# Minibinder contacts with a bacterial thioredoxin-like fold protein

The starting design was an 80-residue minibinder that sat with helices 1 and 3 against a bacterial thioredoxin-like fold domain-containing protein. Nothing was measured: all structures and outcomes here are computed predictions.

Target: MSLNIGNDDHVRGSETAPVTVLVYGDYECPYTRALELVIGQLRRRDGDSFRYVYRYFPLREIHPHAEMAAEAAEAVSALAGPDAFWRMHDALFADQYDLEPQDLERQATAAGADGRAYRKAMAARQFAARVERDVQSGTANGVEGTPSIFINDERYHGRRDEGSLREAIASYT

Starting binder: SRERREYRRRRAILALLVSLAKEFGGDVEAMLPDLSRLPDFPDQDRFIFRDIAEHAFREAGLELTEEDLKLLERRYFEDR

This is the structural model for those sequences.
């Protein structure tokens, strides 16, 4: 099984790191948010030891705002670049209970996206296909829920606390 | 599904906590008797309750101290 990480994947951290941590996540999932906090702690302490890749996996039948939150993050990436994507990404999890259309636009413009271009892209569902591509890649790799964690192409089933993830990452070096 | 019921539970807890925080002006001790109206929430997911409580107070425009958050958490999980 291969994750096929490409140039249009969302990558954060050291590009030369020996380990890749890839997560399929949902902006309305509290367990994905909890993992994002742990990843932030790990990046602050050991950021040169791994690069972080985030892929969308909105649980559409459960979370009514997850799909459009993912499309909004992709819109910010396309309109304002990778740094803006990560600002939006972090904001969506920080305000995870406020993901109505107006909340998404507020956060997208705060992250750096032009409001008119953002509204046009969202109305057209311009980024729905990219979100669907991530979902299909997750399904092909056996993802059924969020968060789903892969470390160097291997599914991680261990505990999601900082110590456990730090040990798992270290075991690949 | 179980996940759908859990989602609805999170939203219900959020809505009631926002309402109570506004009604009592953020006086957590005054809110404590009404926490019995909240739906059950698994103890293993206490961090989600804490996240919801912090969000509810922020939505109400009120401050929530760590001490008051612990009071909410204790009453909800231990003294209901």
């Amino acid at each position: 099984m291969s994750l096929n990480i490409g140039n249009d994947d969302h990558v954060r951290g050291s590009e030369t790191a020996p380990v890749t941590v890839l997560v399929y996540g949902d902006y309305e999932c509290p367990y994905t948010r909890a993992l994002e906090l742990v990843i932030g702690q790990l990046r602050r302490r050991d950021g040169d030891s791994f690069r972080y890749v985030y892929r969308y996996f909105p649980l559409r039948e459960i979370h009514p705002h997850a799909e459009m939150a993912a499309e909004a993050a992709e819109a910010v990436s396309a309109l304002a670049g990778p740094d803006a994507f990560w600002r939006m990404h972090d904001a969506l999890f920080a305000d995870q209970y406020d993901l109505e259309p107006q909340d998404l636009e507020r956060q997208a413009t705060a992250a750096g996206a032009d409001g008119r271009a953002y509204r046009k892209a969202m109305a057209a569902r311009q980024f729905a296909a990219r979100v669907e591509r991530d979902v299909q890649s997750g399904t092909a790799n056996g993802v059924e829920g969020t968060p789903s964690i892969f470390i160097n192409d291997e599914r991680y089933h261990g505990r999601r606390d900082e110590g456990s993830l730090r040990e798992a990452i270290a075991s690949y070096t | 599904s179980r996940e759908r019921r859990e989602y609805r539970r999170r939203r219900a807890i959020l809505a009631l906590l926002v309402s109570l925080a506004k009604e009592f002006g953020g006086d957590v001790e005054a809110m404590l008797p009404d926490l019995s109206r909240l739906p059950d929430f698994p103890d293993q997911d206490r961090f989600i309750f804490r996240d919801i409580a912090e969000h509810a107070f922020r939505e109400a425009g009120l401050e929530l101290t760590e001490e008051d958050l612990k009071l909410l958490e204790r009453r909800y999980f231990e003294d209901r």

Helix 1 ran along the target's Glu61 to Pro64 loop and reached Glu28, Pro30 and Tyr97. Helix 3 covered the target's Pro30 to Ala34 helical segment and its Asp95 to Asp98 loop. Each mutant was made from and compared with the incumbent, the best design up to that point.

## The flanking target loops

Arg4 to Met replaced a helix 1 residue that hydrogen-bonded to the backbone of target Glu61. The mutant was predicted to underperform the incumbent. It could not be placed reliably on the target, but methionine has no side-chain donor, so the missing hydrogen bond was a plausible cause.

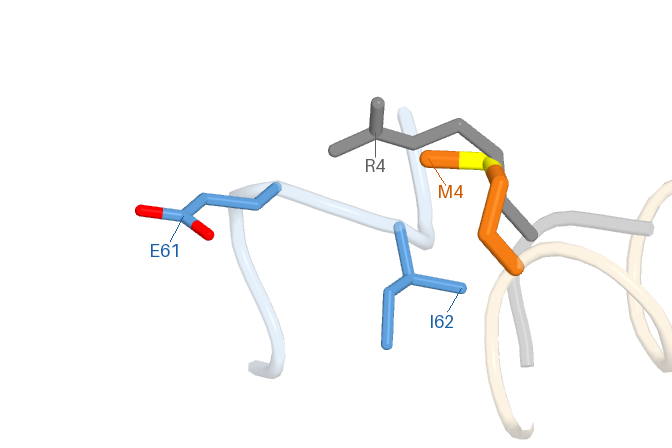
Arg4 to Met near target Glu61 and Ile62, with the old side chain gray, the new one orange and target residues blue. The close-ups each come from a single predicted structure, whose polar contacts are dashed; the text follows the consensus of the predictions, so the two can differ.

Arg58 to Phe changed a helix 3 residue that formed a salt bridge with target Asp95. The complex was expected to form far less readily. No dependable binding geometry emerged, though a bulky aromatic ring may have been hard to accommodate beside this acidic loop.

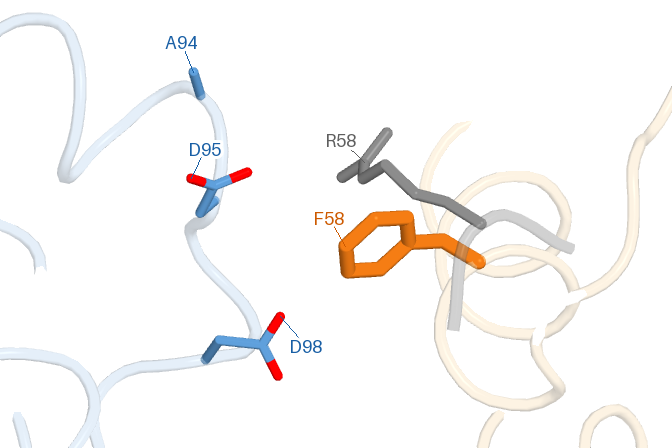
Arg58 to Phe, with target Ala94, Asp95 and Asp98.

## The patch at target Pro30 and Tyr31

Ile48 to Thr altered a helix 3 side chain that rested on target Pro30 and Tyr31. Following this mutation, the binder was predicted to bind far less tightly. Its placement was uncertain; threonine, smaller and polar, probably made a poor cover for the two rings.

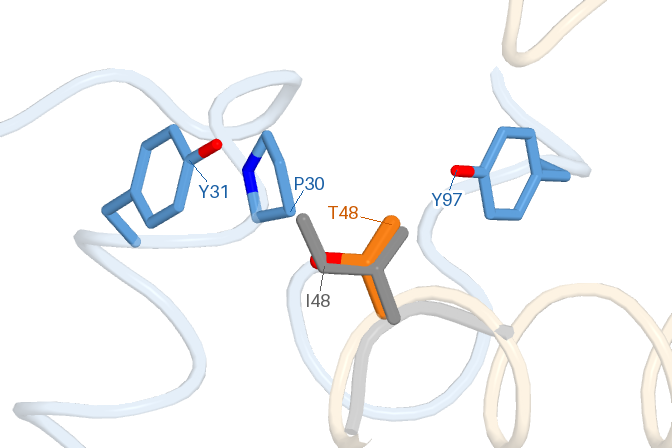
Ile48 to Thr, with target Pro30, Tyr31 and Tyr97.

Asp45 to Pro fell in the binder loop before helix 3, where the aspartate both touched and hydrogen-bonded to target Tyr31. Predicted binding improved, and the mutant became the incumbent. Proline lay against Tyr31 without the hydrogen bond, and binder Arg10 also lost its bond to target His63. A stiffer loop and a less polar partner for the tyrosine ring may have outweighed both losses.

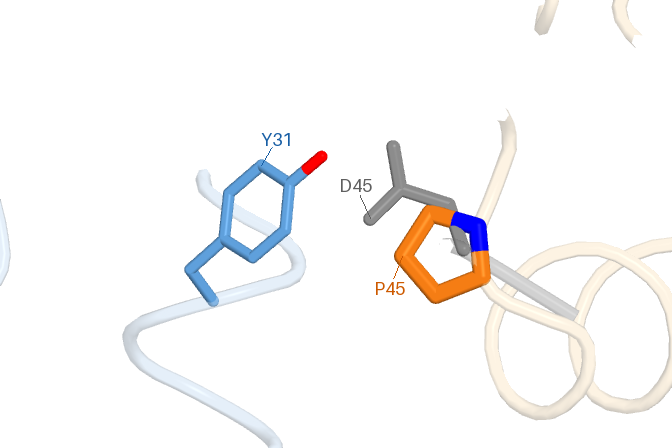
Asp45 to Pro, with target Tyr31.

Ile48 to Val took one carbon from the binder side chain spanning target Pro30 and Tyr31. Introducing it decreased the computed affinity. Valine reached Pro30 but no longer Tyr31. Together with the threonine result, this suggested that the position needed enough nonpolar bulk to meet both rings.

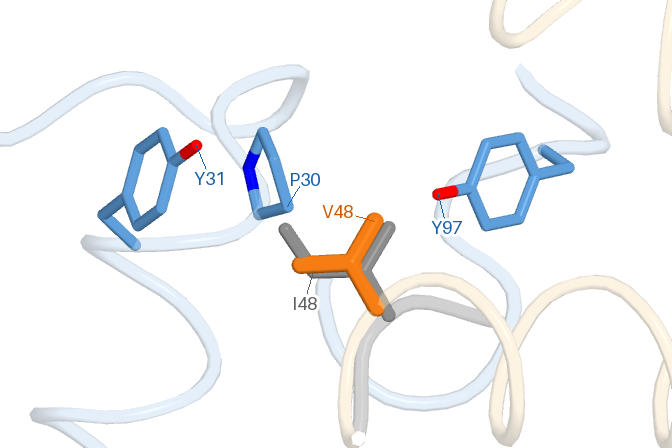
Ile48 to Val, with target Pro30, Tyr31 and Tyr97.

## Around target Tyr97 and Asp98

Leu14 to Tyr exchanged a helix 1 residue that leaned on target Tyr97. It rendered the binder more potent in the prediction and was carried forward. The tyrosine kept the Tyr97 contact and added a hydrogen bond to target Asp98, so the gain likely came from one side chain serving both neighbors.

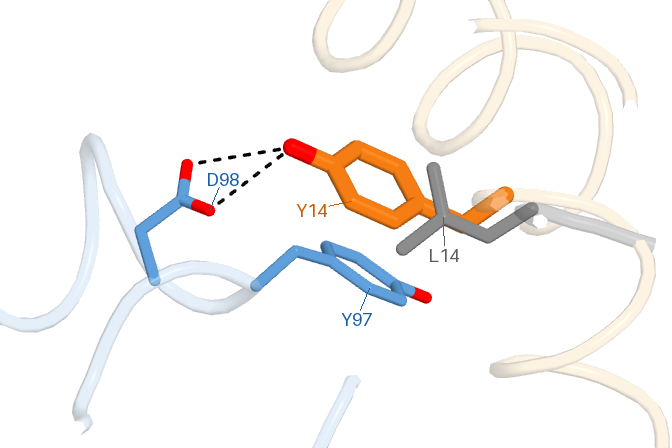
Leu14 to Tyr, with target Tyr97 and Asp98.

Glu59 to Lys reversed a negative charge on helix 3 that lay close to target Asp98. This binder was predicted to outbind the incumbent and replaced it. Lysine formed a salt bridge with Asp98, although binder Arg11 lost some packing against target Tyr97. Turning repulsion into attraction was the likely benefit.

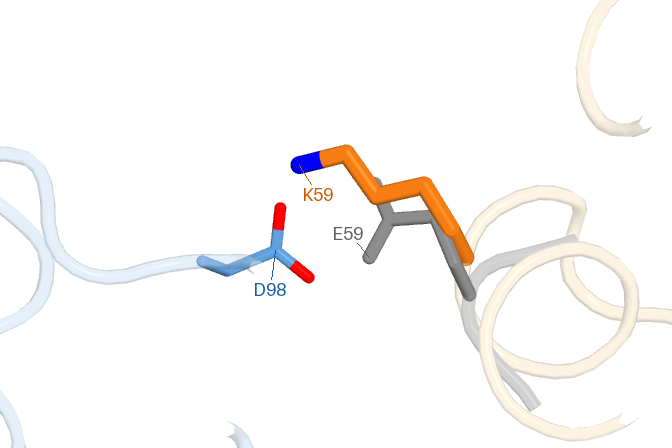
Glu59 to Lys, with target Asp98.

## The contact face of helix 1

Glu3 to Ser shortened a binder residue that touched target Ile62. The complex was expected to form about as readily, and the incumbent stayed. Serine still touched Ile62, suggesting that this contact needed neither glutamate's length nor its charge.

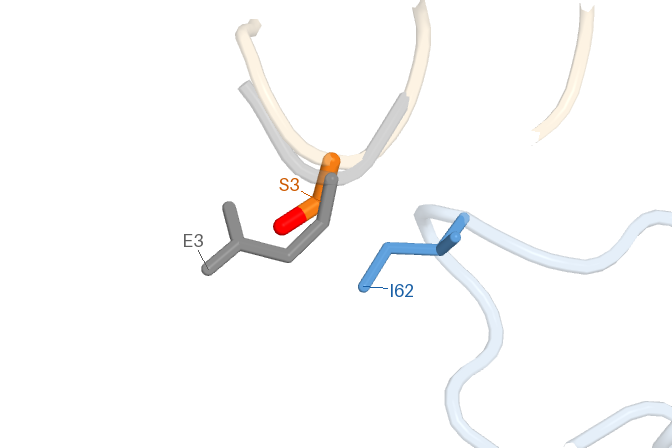
Glu3 to Ser, with target Ile62.

Arg11 to Val replaced the binder side chain that hydrogen-bonded to the backbone of target Tyr97. The modelled binder then bound far less tightly. Valine made no lasting contact, the binder shifted on the target, and binder Tyr7 stopped packing against target Glu28. The long arginine had probably helped hold helix 1 in place.

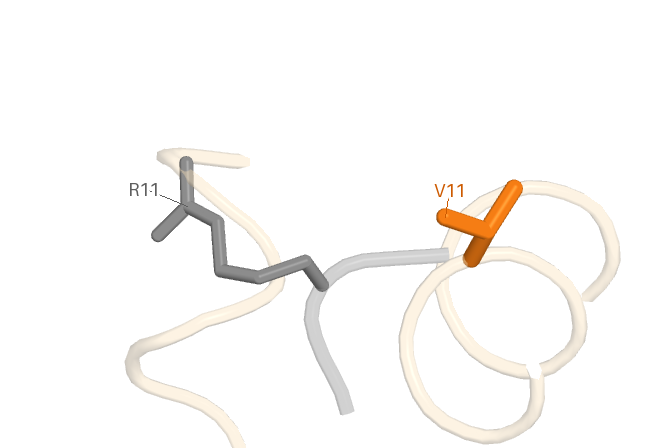
Arg11 to Val, with the old binder superimposed on the new pose and no target residue near enough to draw.

Arg11 to Leu put a longer aliphatic residue at the same binder link to the target Tyr97 backbone. Predicted binding worsened greatly, and no convincing arrangement of the complex was found. Since leucine suits helices better than valine, the two results pointed to arginine's reach and hydrogen bonding more than to helix stability.

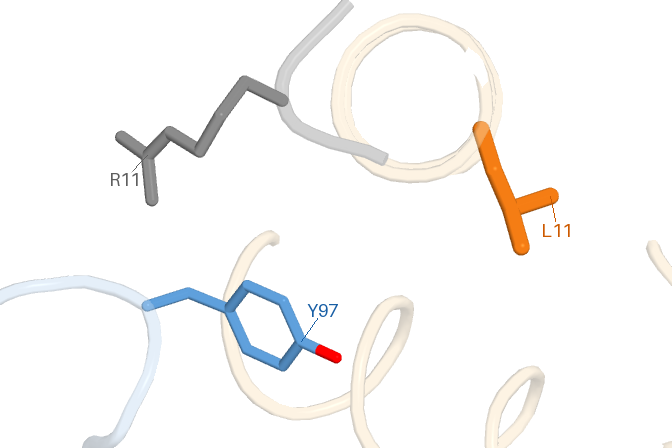
Arg11 to Leu, with the mutant superimposed on the earlier design's pose beside target Tyr97.

Tyr7 to Lys changed a binder residue that hydrogen-bonded to target Glu28 and nestled against Glu28, His63 and Pro64. Introducing it sharply decreased the predicted affinity. The new contacts could not be trusted. Lysine could in principle pair with glutamate, but its flexible chain presumably could not stand in for a ring that both filled the site and positioned a hydroxyl.

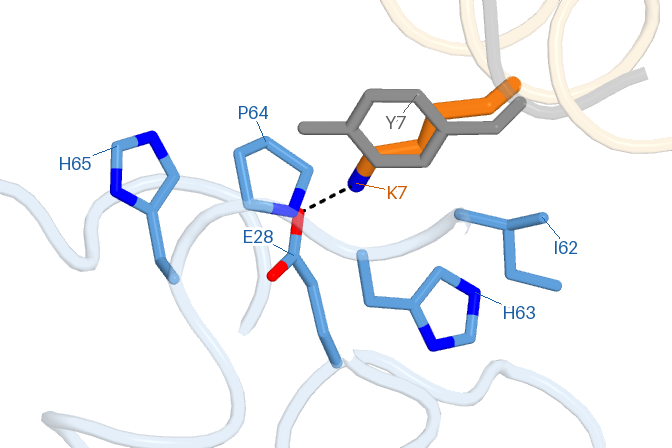
Tyr7 to Lys, with target Glu28, Ile62, His63, Pro64 and His65.

## Along target Ala94 to Asp98

Arg58 to Ala truncated a binder residue that, in this incumbent, paired with target Asp95 and hydrogen-bonded to the backbone of target Ala94. The modelled binder was about as potent as before, and arginine was retained. Alanine had no consistent target contact, while binder His55 gained one with target Arg33. The salt bridge thus seemed dispensable, and phenylalanine's earlier cost more likely reflected its bulk, although that mutant had a different parent.

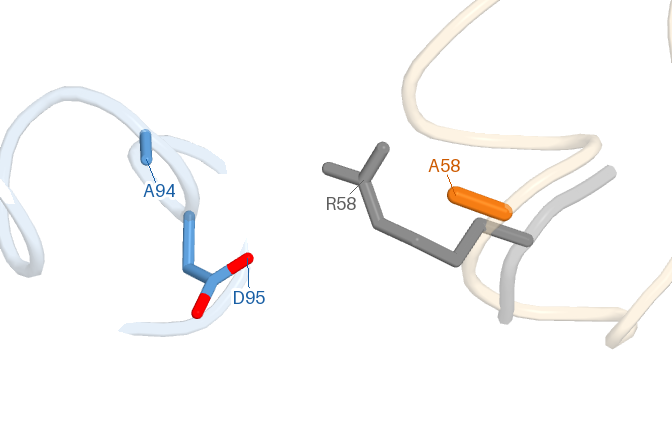
Arg58 to Ala, with target Ala94 and Asp95.

His55 to Leu swapped a helix 3 residue that by then lay against target Asp95 and Tyr97. The mutant was predicted to outbind the incumbent and took its place. Leucine contacted target Arg33 and Tyr97, and binder Arg11 regained its packing with Tyr97. A nonpolar, helix-favoring residue probably fitted better against the aromatic ring and the aliphatic part of Arg33.

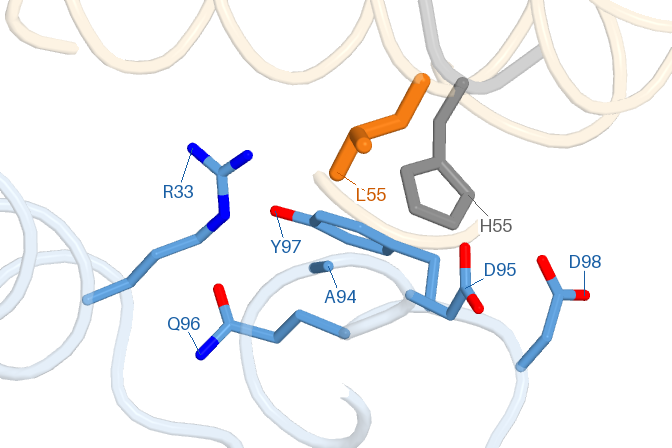
His55 to Leu, with target Arg33, Ala94, Asp95, Gln96, Tyr97 and Asp98.

Tyr14 to Ala cut back the binder side chain that touched target Tyr97 and Asp98 and hydrogen-bonded to the latter. The complex was expected to form far less readily. Alanine still met Tyr97 but made no contact with Asp98. As in the comparison with leucine, tyrosine's advantage appeared to lie in its broad ring and its reach to the aspartate.

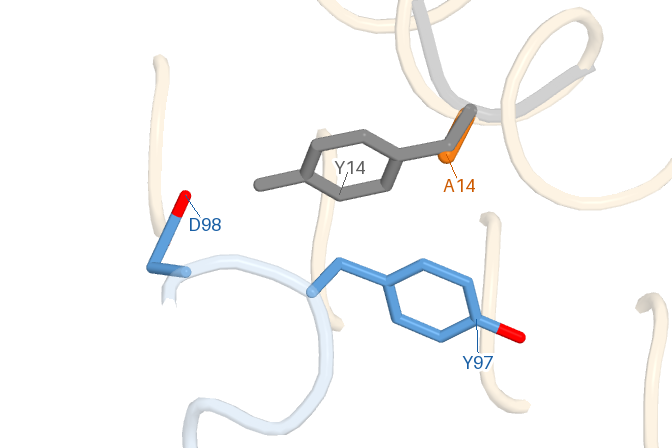
Tyr14 to Ala, with target Tyr97 and Asp98.

## Beside target Tyr31 and Ala34

Phe47 to Pro replaced a helix 3 ring that covered target Tyr31 and Ala34. Following this mutation, the binder was predicted to bind less tightly. Proline made no persistent contact, and binder Pro45 also came away from Tyr31, while binder Arg58 gained packing with target Ala94. Uncovering Tyr31 was the likely cost, perhaps compounded by a change in the local backbone.

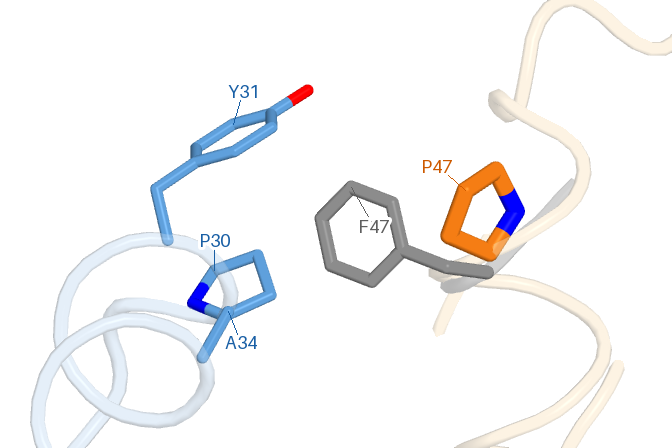
Phe47 to Pro, with target Pro30, Tyr31 and Ala34.

## The whole interface

The best design carried Asp45 to Pro, Leu14 to Tyr, Glu59 to Lys and His55 to Leu. Its predicted binding was far better than that of the start, and its interface was modelled with confidence.

Best binder: SRERREYRRRRAIYALLVSLAKEFGGDVEAMLPDLSRLPDFPDQPRFIFRDIAELAFRKAGLELTEEDLKLLERRYFEDR

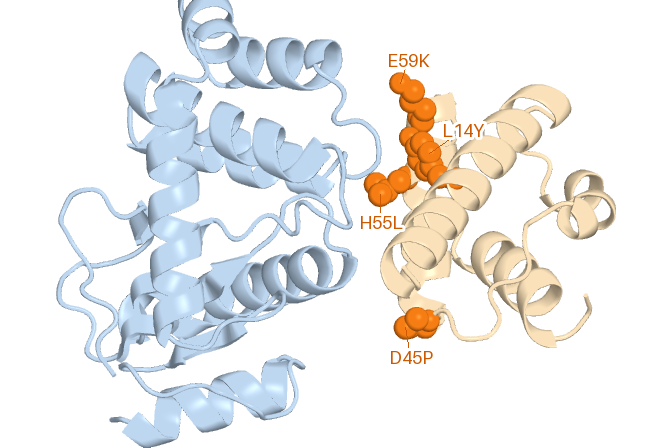
The final complex, with the target pale blue, the binder pale orange and side chains that differ from the start as orange spheres.

On binder helix 1, the predictions favored large side chains able to both pack and hydrogen-bond: Tyr7 at target Glu28, Arg11 at the target Tyr97 backbone and Tyr14 across target Tyr97 and Asp98. Arg4, at the target Glu61 backbone, was also preferred to methionine.

In and just before helix 3, they favored nonpolar cover, with Pro45, Phe47 and Ile48 around target Tyr31 and Leu55 on target Tyr97, plus a positive Lys59 beside target Asp98. The binder's Arg10 and Ile52 packing and the Asp51 salt bridge to target Arg33 were present but untested. Binder position 3 tolerated serine, and position 58 tolerated alanine.

The binder changes they disfavored were lysine at 7, aliphatic residues at 11, truncation at 14, proline at 47, smaller or polar residues at 48, a bulky ring at 58 and a return to negative charge at 59.